# Mutations in a minibinder against precorrin-2 dehydrogenase

The target is precorrin-2 dehydrogenase from Bacilli, an enzyme of siroheme synthesis. Its binding site is mostly helical, with some loop and strand, and sets hydrophobic patches among many lysines and arginines.

Target sequence: MYPITVNLKNKEVLIVGGGKIAARKVKGLISEEAIITIISPTLDEGIDATKVTWIQKKYETGDIFPSASLIFACTDDKPLNEQILEEALPSQIVNVVSNKEISEFYNMSMIKHDGLKIGISTEGASPLVAKKTRIELQEWLENK

Starting minibinder, 89 residues: HSRHVSQKELQEILKEYRALSAELAAELKKHNEKNLKKNGDKDAPDGDDDMFDEVRFGIFNAIEKSPEAAYEYIKFVNSESRDAIKLLQ

A model of the two together, with the target as the first chain:
Amino acid sequence: MYPITVNLKNKEVLIVGGGKIAARKVKGLISEEAIITIISPTLDEGIDATKVTWIQKKYETGDIFPSASLIFACTDDKPLNEQILEEALPSQIVNVVSNKEISEFYNMSMIKHDGLKIGISTEGASPLVAKKTRIELQEWLENK
Amino acid sequence: HSRHVSQKELQEILKEYRALSAELAAELKKHNEKNLKKNGDKDAPDGDDDMFDEVRFGIFNAIEKSPEAAYEYIKFVNSESRDAIKLLQ
Repeated sequence: MYPITVNLKNKEVLIVGGGKIAARKVKGLISEEAIITIISPTLDEGIDATKVTWIQKKYETGDIFPSASLIFACTDDKPLNEQILEEALPSQIVNVVSNKEISEFYNMSMIKHDGLKIGISTEGASPLVAKKTRIELQEWLENK
Repeated sequence: HSRHVSQKELQEILKEYRALSAELAAELKKHNEKNLKKNGDKDAPDGDDDMFDEVRFGIFNAIEKSPEAAYEYIKFVNSESRDAIKLLQ
């Protein structure tokens, strides 16, 4: 995995799924001024529908917008999430929430401290190790 | 001789996982509340729910492989959860 920061302002992002996981992705993406489209039959209460384009349907082959740069496959249907990866264009990068072994990118565990952003990643190997490390490092920064 | 993991063994380690996961969630909530009081809104932790979801998916994927894979992964998760709880206490 190659660590980068990405400017998502005015970039199109597709989220397939409308549950609590999708809500957390939307929250992070709104703060980056991304253009968010959600494909899902239902939309979690935590999603501000005024901040997204909601396509109320179950995902089907052909639904991926070619202009989307990032795709989050975060439905409750694991085979569907893997199908979304298979159907994405080579120019698109897919997060497969239900299968970290095939996911093309991950969110990092983040610390914001005095204008710094510190990302911590085990590349999906151990989310608990990443969380423990974030807590330890944040405490060190606060007591420095 | 090959090791076979019984349904009872798998159920018992899953029961431990659920208990440790609940305890860790409570400790993280207490830690996050203390951190907010100290720092206000600055550096409010995000992503605890993402961590729990990733662990849950990892367990489901291990179960799909075999009971033995599930047992070993949950054993690892429980060990890391206990360490994280100690860190937060």

The binder meets the site mainly through its second and third helices. Each variant is compared with the working design, the best so far, beginning with this sequence. All structures and binding outcomes here come from computation, and none has been measured.

1. How does Asp48Pro alter the interaction? In the binder's second helix, Asp48 forms a salt bridge with target Lys131. The predicted interaction is essentially unaltered, and the working design stands. Proline makes no lasting contact with the target, which suggests that this bridge contributes little.

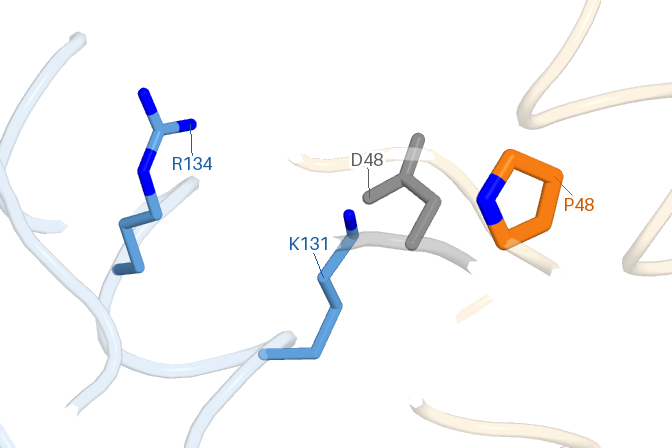
Asp48Pro near target Lys131 and Arg134, with the old side chain gray, the new one orange and target residues blue. Each close-up shows one of several predicted models, with close polar atoms joined by dashes; the text counts only contacts that most of the models share.

2. If we introduce Asp46Glu, should the binder improve? Asp46, in the second helix, only grazes target Lys131. No, we expect no meaningful change, and aspartate stays. The longer glutamate pairs with target Lys112, while binder Asp50 and Glu54 gain bridges to target Lys25 and Lys100. Exposed ion pairs may scarcely repay the cost of shedding water.

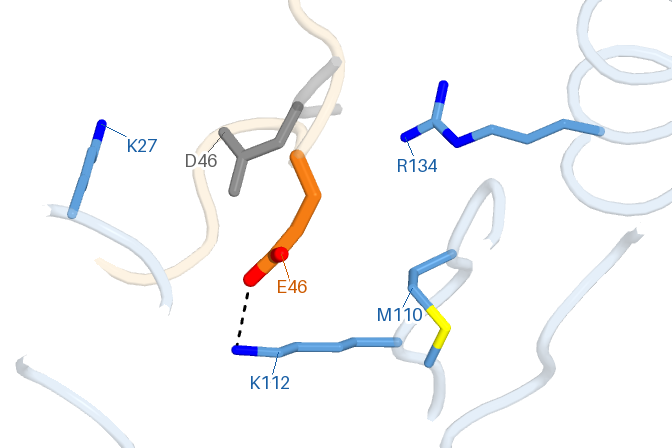
Asp46Glu with target Lys27, Met110, Lys112 and Arg134.

3. Will Ala84Asp keep, gain or lose binding? Ala84, in the third helix, rests against target Lys132. The variant is predicted to lose a great deal and is set aside. No reliable bound arrangement emerges, so we have no contacts to read. Perhaps a short carboxylate is too costly to bury here, even beside lysines.

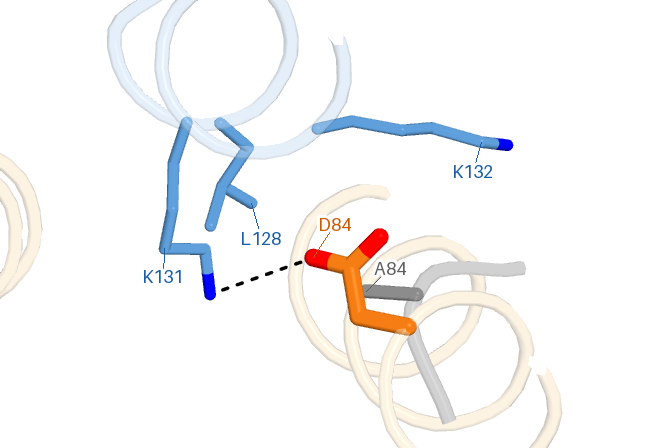
Ala84Asp with target Leu128, Lys131 and Lys132.

4. Does Phe60Arg make the binder stick better? Phe60, in the second helix, has no consistent target partner. No, predicted binding stays roughly where it was, so phenylalanine remains. Arginine lies against target Lys78, where repulsion between like charges may cancel the benefit of touching.

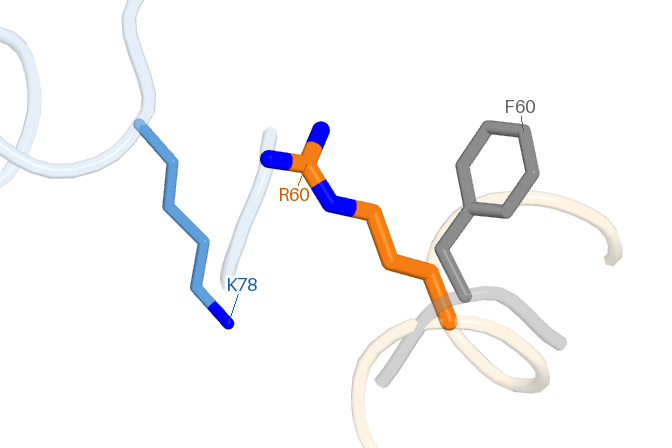
Phe60Arg with target Lys78.

5. Would we miss a better binder by skipping Ala84Leu? Here again is the alanine resting on target Lys132. Yes, predicted binding is far better, and this becomes the working design. Leucine contacts both Lys131 and Lys132 of the target, probably by covering their hydrocarbon stems. Binder Glu54 gains a bridge to target Lys100, while binder Glu80 and Asp83 lose theirs to Lys132. Taken with the aspartate result, this suggests that position 84 prefers nonpolar bulk.

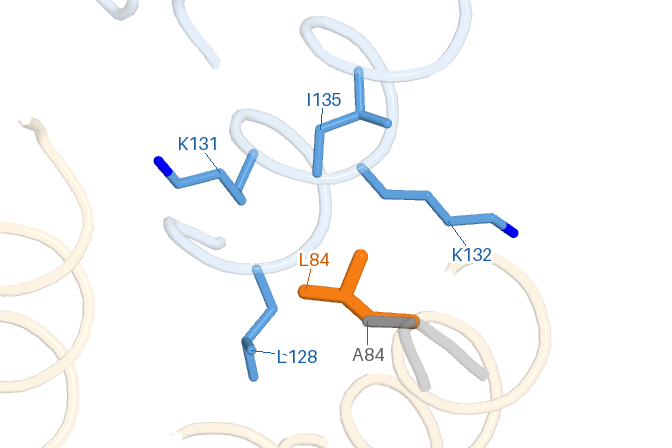
Ala84Leu with target Leu128, Lys131, Lys132 and Ile135.

6. What does Asp50Glu do to the interaction? Asp50, in the second helix, leans on target Arg24 and pairs with its charge. The modelled interaction is about as strong as before, and aspartate is retained. Glutamate bridges to target Lys25 instead, apparently an even trade of positive partners.

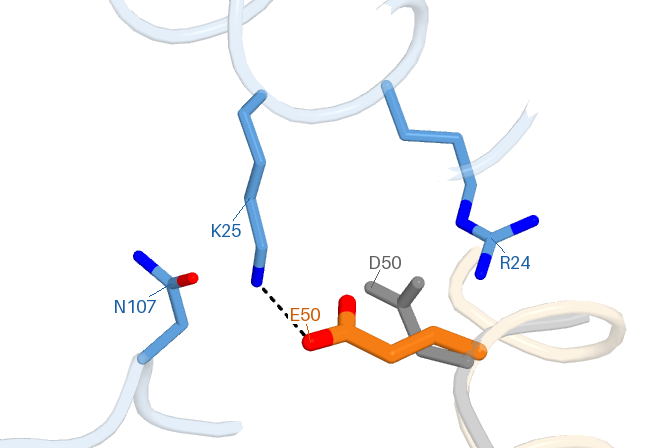
Asp50Glu with target Arg24, Lys25 and Asn107.

7. Should we expect an improvement from Leu28Arg? Leu28, in the first helix, just brushes target Ile135. No, expect a steep decline, so leucine stays. Arginine makes only glancing contact with target Lys131, which hardly explains the loss. Leucine may support the binder's own fold, or a positive charge may be unwelcome near that lysine.

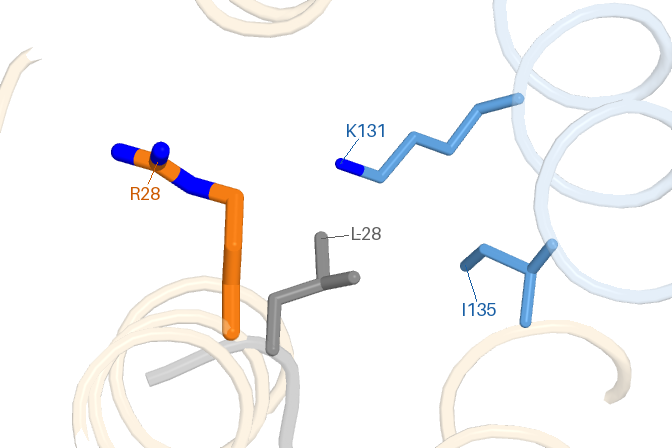
Leu28Arg with target Lys131 and Ile135.

8. Is binding kept, gained or lost with Pro45Lys and Ser81Thr together? Pro45, in the second helix, skims target Arg134, and Ser81, in the third, skims target Leu128. Binding is predicted to hold level, and neither is adopted. Lys45 settles against target Lys27, while Thr81 remains marginal. Binder Asp49 and Asp50 gain bridges to target Lys131 and Lys25, but Asp50 stops leaning on Arg24. These shifts may simply balance.

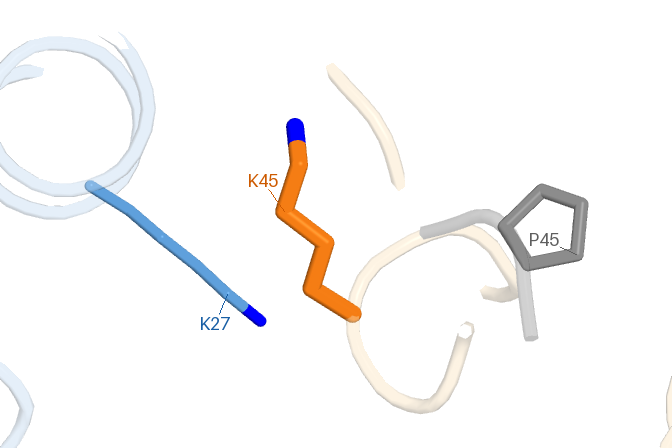
Pro45Lys with target Lys27, the old binder laid onto the new pose.

9. Do Leu28His and Asp53Ala tighten the binder's hold? Leu28 lightly touches target Ile135, while Asp53, in the second helix, contacts target Ile21 and bridges to Arg24. No, computed binding is worse, and both are left behind. His28 hydrogen-bonds to target Lys131, and Ala53 keeps the Ile21 contact without the bridge. Binder Asp83 regains its bridge to target Lys132, but binder Glu54 and Phe57 lose target Lys100 and Ile21, respectively. Either mutation could be responsible.

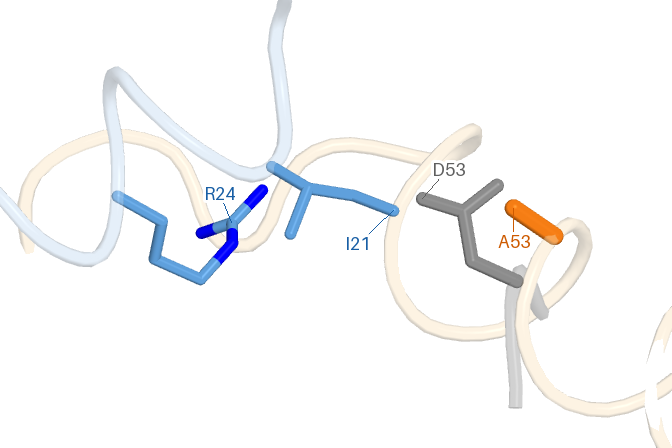
Asp53Ala with target Ile21 and Arg24.

10. Would passing over Glu54Gln cost us a better binder? Glu54, in the second helix, touches target Pro127 and Lys100, forming a salt bridge with the latter. No, the variant is predicted to bind about the same, and glutamate stays. Glutamine retains only Pro127, so the Lys100 bridge appears dispensable.

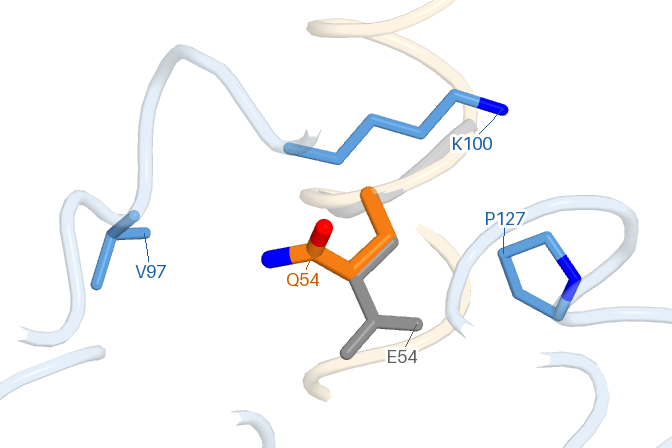
Glu54Gln with target Val97, Lys100 and Pro127.

11. How do Asp50Lys and Phe57Thr change the interaction? Asp50 pairs with target Arg24, and Phe57, further along the second helix, nestles among target Ile21, Val97 and Ser98. The predicted interaction is greatly diminished, and the working design stands. Lys50 faces the like charges of target Arg24 and Lys25, while Thr57 finds no stable partner. Binder Asp53 and Asn61 also lose their contacts, although binder Glu80 and Asp83 recover bridges to target Lys132. Repulsion and lost hydrophobic contact are both plausible causes, and we cannot separate them.

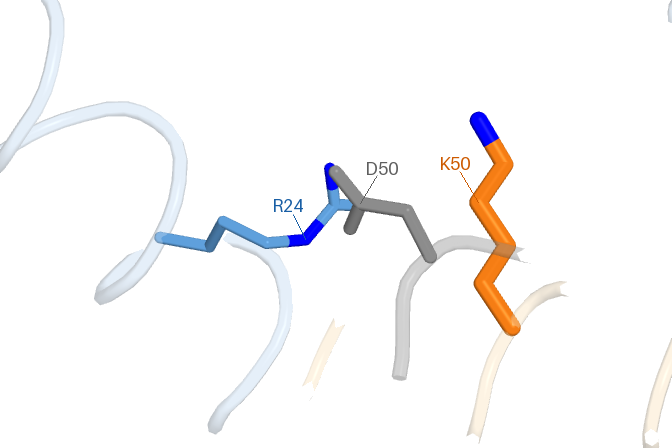
Asp50Lys with target Arg24.

12. If we make Gly47Glu, should binding improve? Gly47, in the second helix, scarcely reaches target Lys131. Yes, improvement is expected, and the mutation joins the working design. Glutamate lies against target Ser109, hydrogen-bonds to it and to the Met110 backbone, and bridges to Arg134. Binder Asp41 and Asp43 gain bridges to target Arg134 and Lys112, and binder Asp46 meets target Arg24. Having several polar partners probably lets the new carboxylate repay its loss of water.

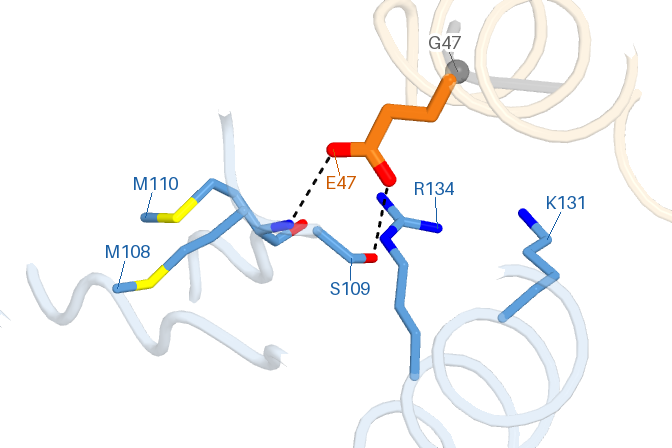
Gly47Glu with target Met108, Ser109, Met110, Lys131 and Arg134.

13. Will Asp49Ala with Phe76Gln keep, gain or lose binding? Asp49, in the second helix, sits against target Arg24, and Phe76, in the third, against target Ser126. A gain is predicted, and both are carried forward. Ala49 still contacts Arg24, Gln76 only grazes target Ala125 and Ser126, and binder Asp83 settles onto target Lys132. These contacts do not explain the gain, and neither mutation can be credited alone.

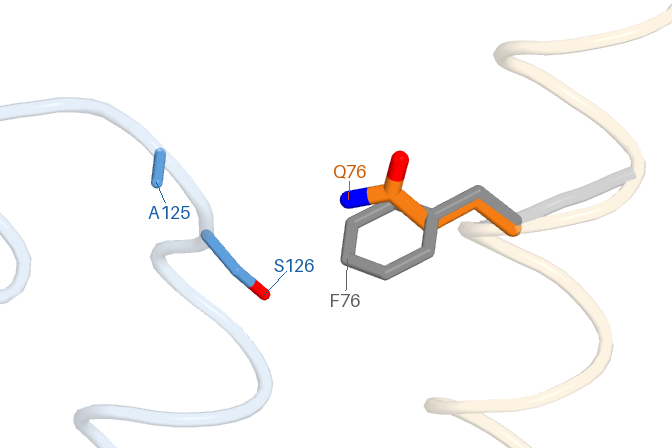
Phe76Gln with target Ala125 and Ser126.

14. If we leave out Glu64Asp, do we overlook a better binder? In the working design, Glu64 of the second helix bridges to target Lys78. No, modelled binding is about the same, so glutamate remains. Aspartate makes the same bridge, presumably because the flexible lysine accommodates a shorter partner.

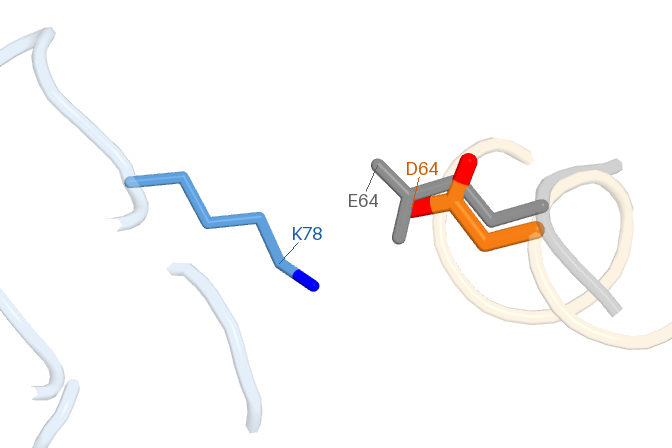
Glu64Asp with target Lys78.

15. What effect does His31Tyr have on the interaction? His31, in the first helix, makes faint contact with target Ile135 and Glu139. Predicted binding is little altered, and histidine stays. Tyrosine rests on Ile135 and hydrogen-bonds to Glu139, but these added contacts seem to bring little net benefit.

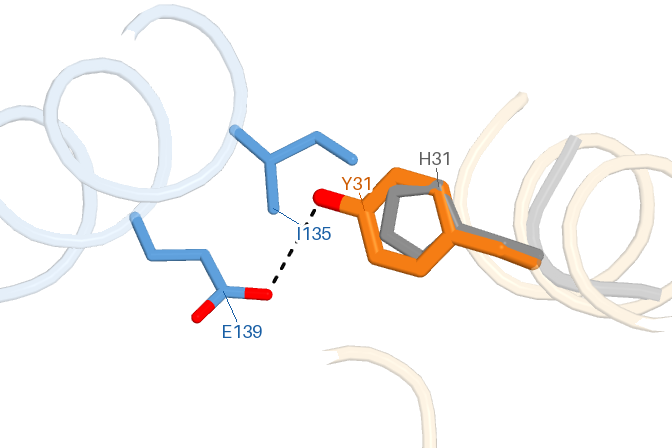
His31Tyr with target Ile135 and Glu139.

16. Should we expect Lys65Glu to improve the binder? Lys65, in the second helix, forms a salt bridge with target Glu101. No, expect no meaningful change, and the working design stands. The bridge disappears, while binder Asn61 gains a hydrogen bond to target Lys78. Either the bridge matters little or the new bond compensates.

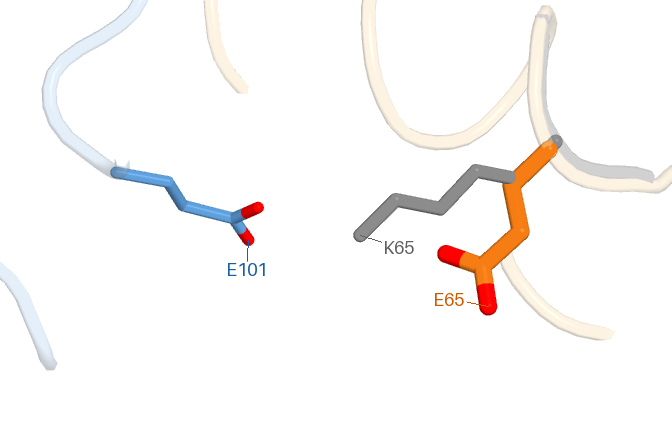
Lys65Glu with target Glu101.

The best design overall carries Gly47Glu, Asp49Ala, Phe76Gln and Ala84Leu. It is predicted to bind far better than the start, and its interface is modelled with confidence.

Final sequence: HSRHVSQKELQEILKEYRALSAELAAELKKHNEKNLKKNGDKDAPDEDADMFDEVRFGIFNAIEKSPEAAYEYIKQVNSESRDLIKLLQ

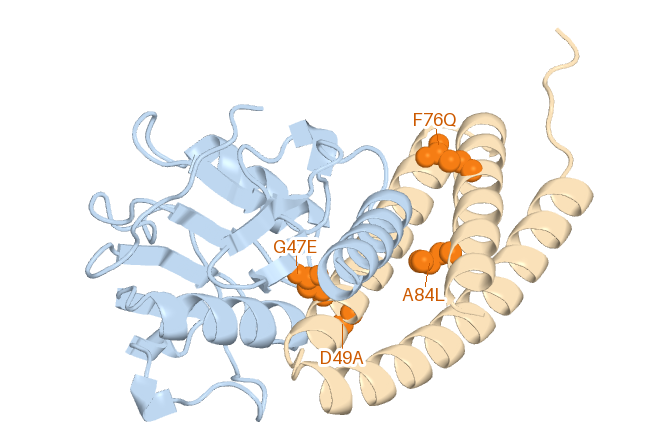
The final complex, with the target pale blue, the binder pale orange and side chains that differ from the start as orange spheres.

What, then, does this target want? The predictions favor a substantial nonpolar side chain at binder position 84, against target Lys131 and Lys132, and glutamate at 47, reaching target Ser109, Met110 and Arg134. They also favor binder Ala49 and Gln76, tested only as a pair. Binder Met51, Val55, Val77 and Leu87, never varied here, supply hydrophobic contacts along the target helix bearing Leu128 and Ile135.

The predictions further favor keeping binder Leu28 and, on the less certain evidence of paired mutations, Phe57 and the acids at 50 and 53 facing target Arg24. They argue against aspartate at 84, arginine at 28, and lysine at 50 combined with threonine at 57. Individual salt bridges from binder positions 48, 54 and 65 can be given up at little predicted cost.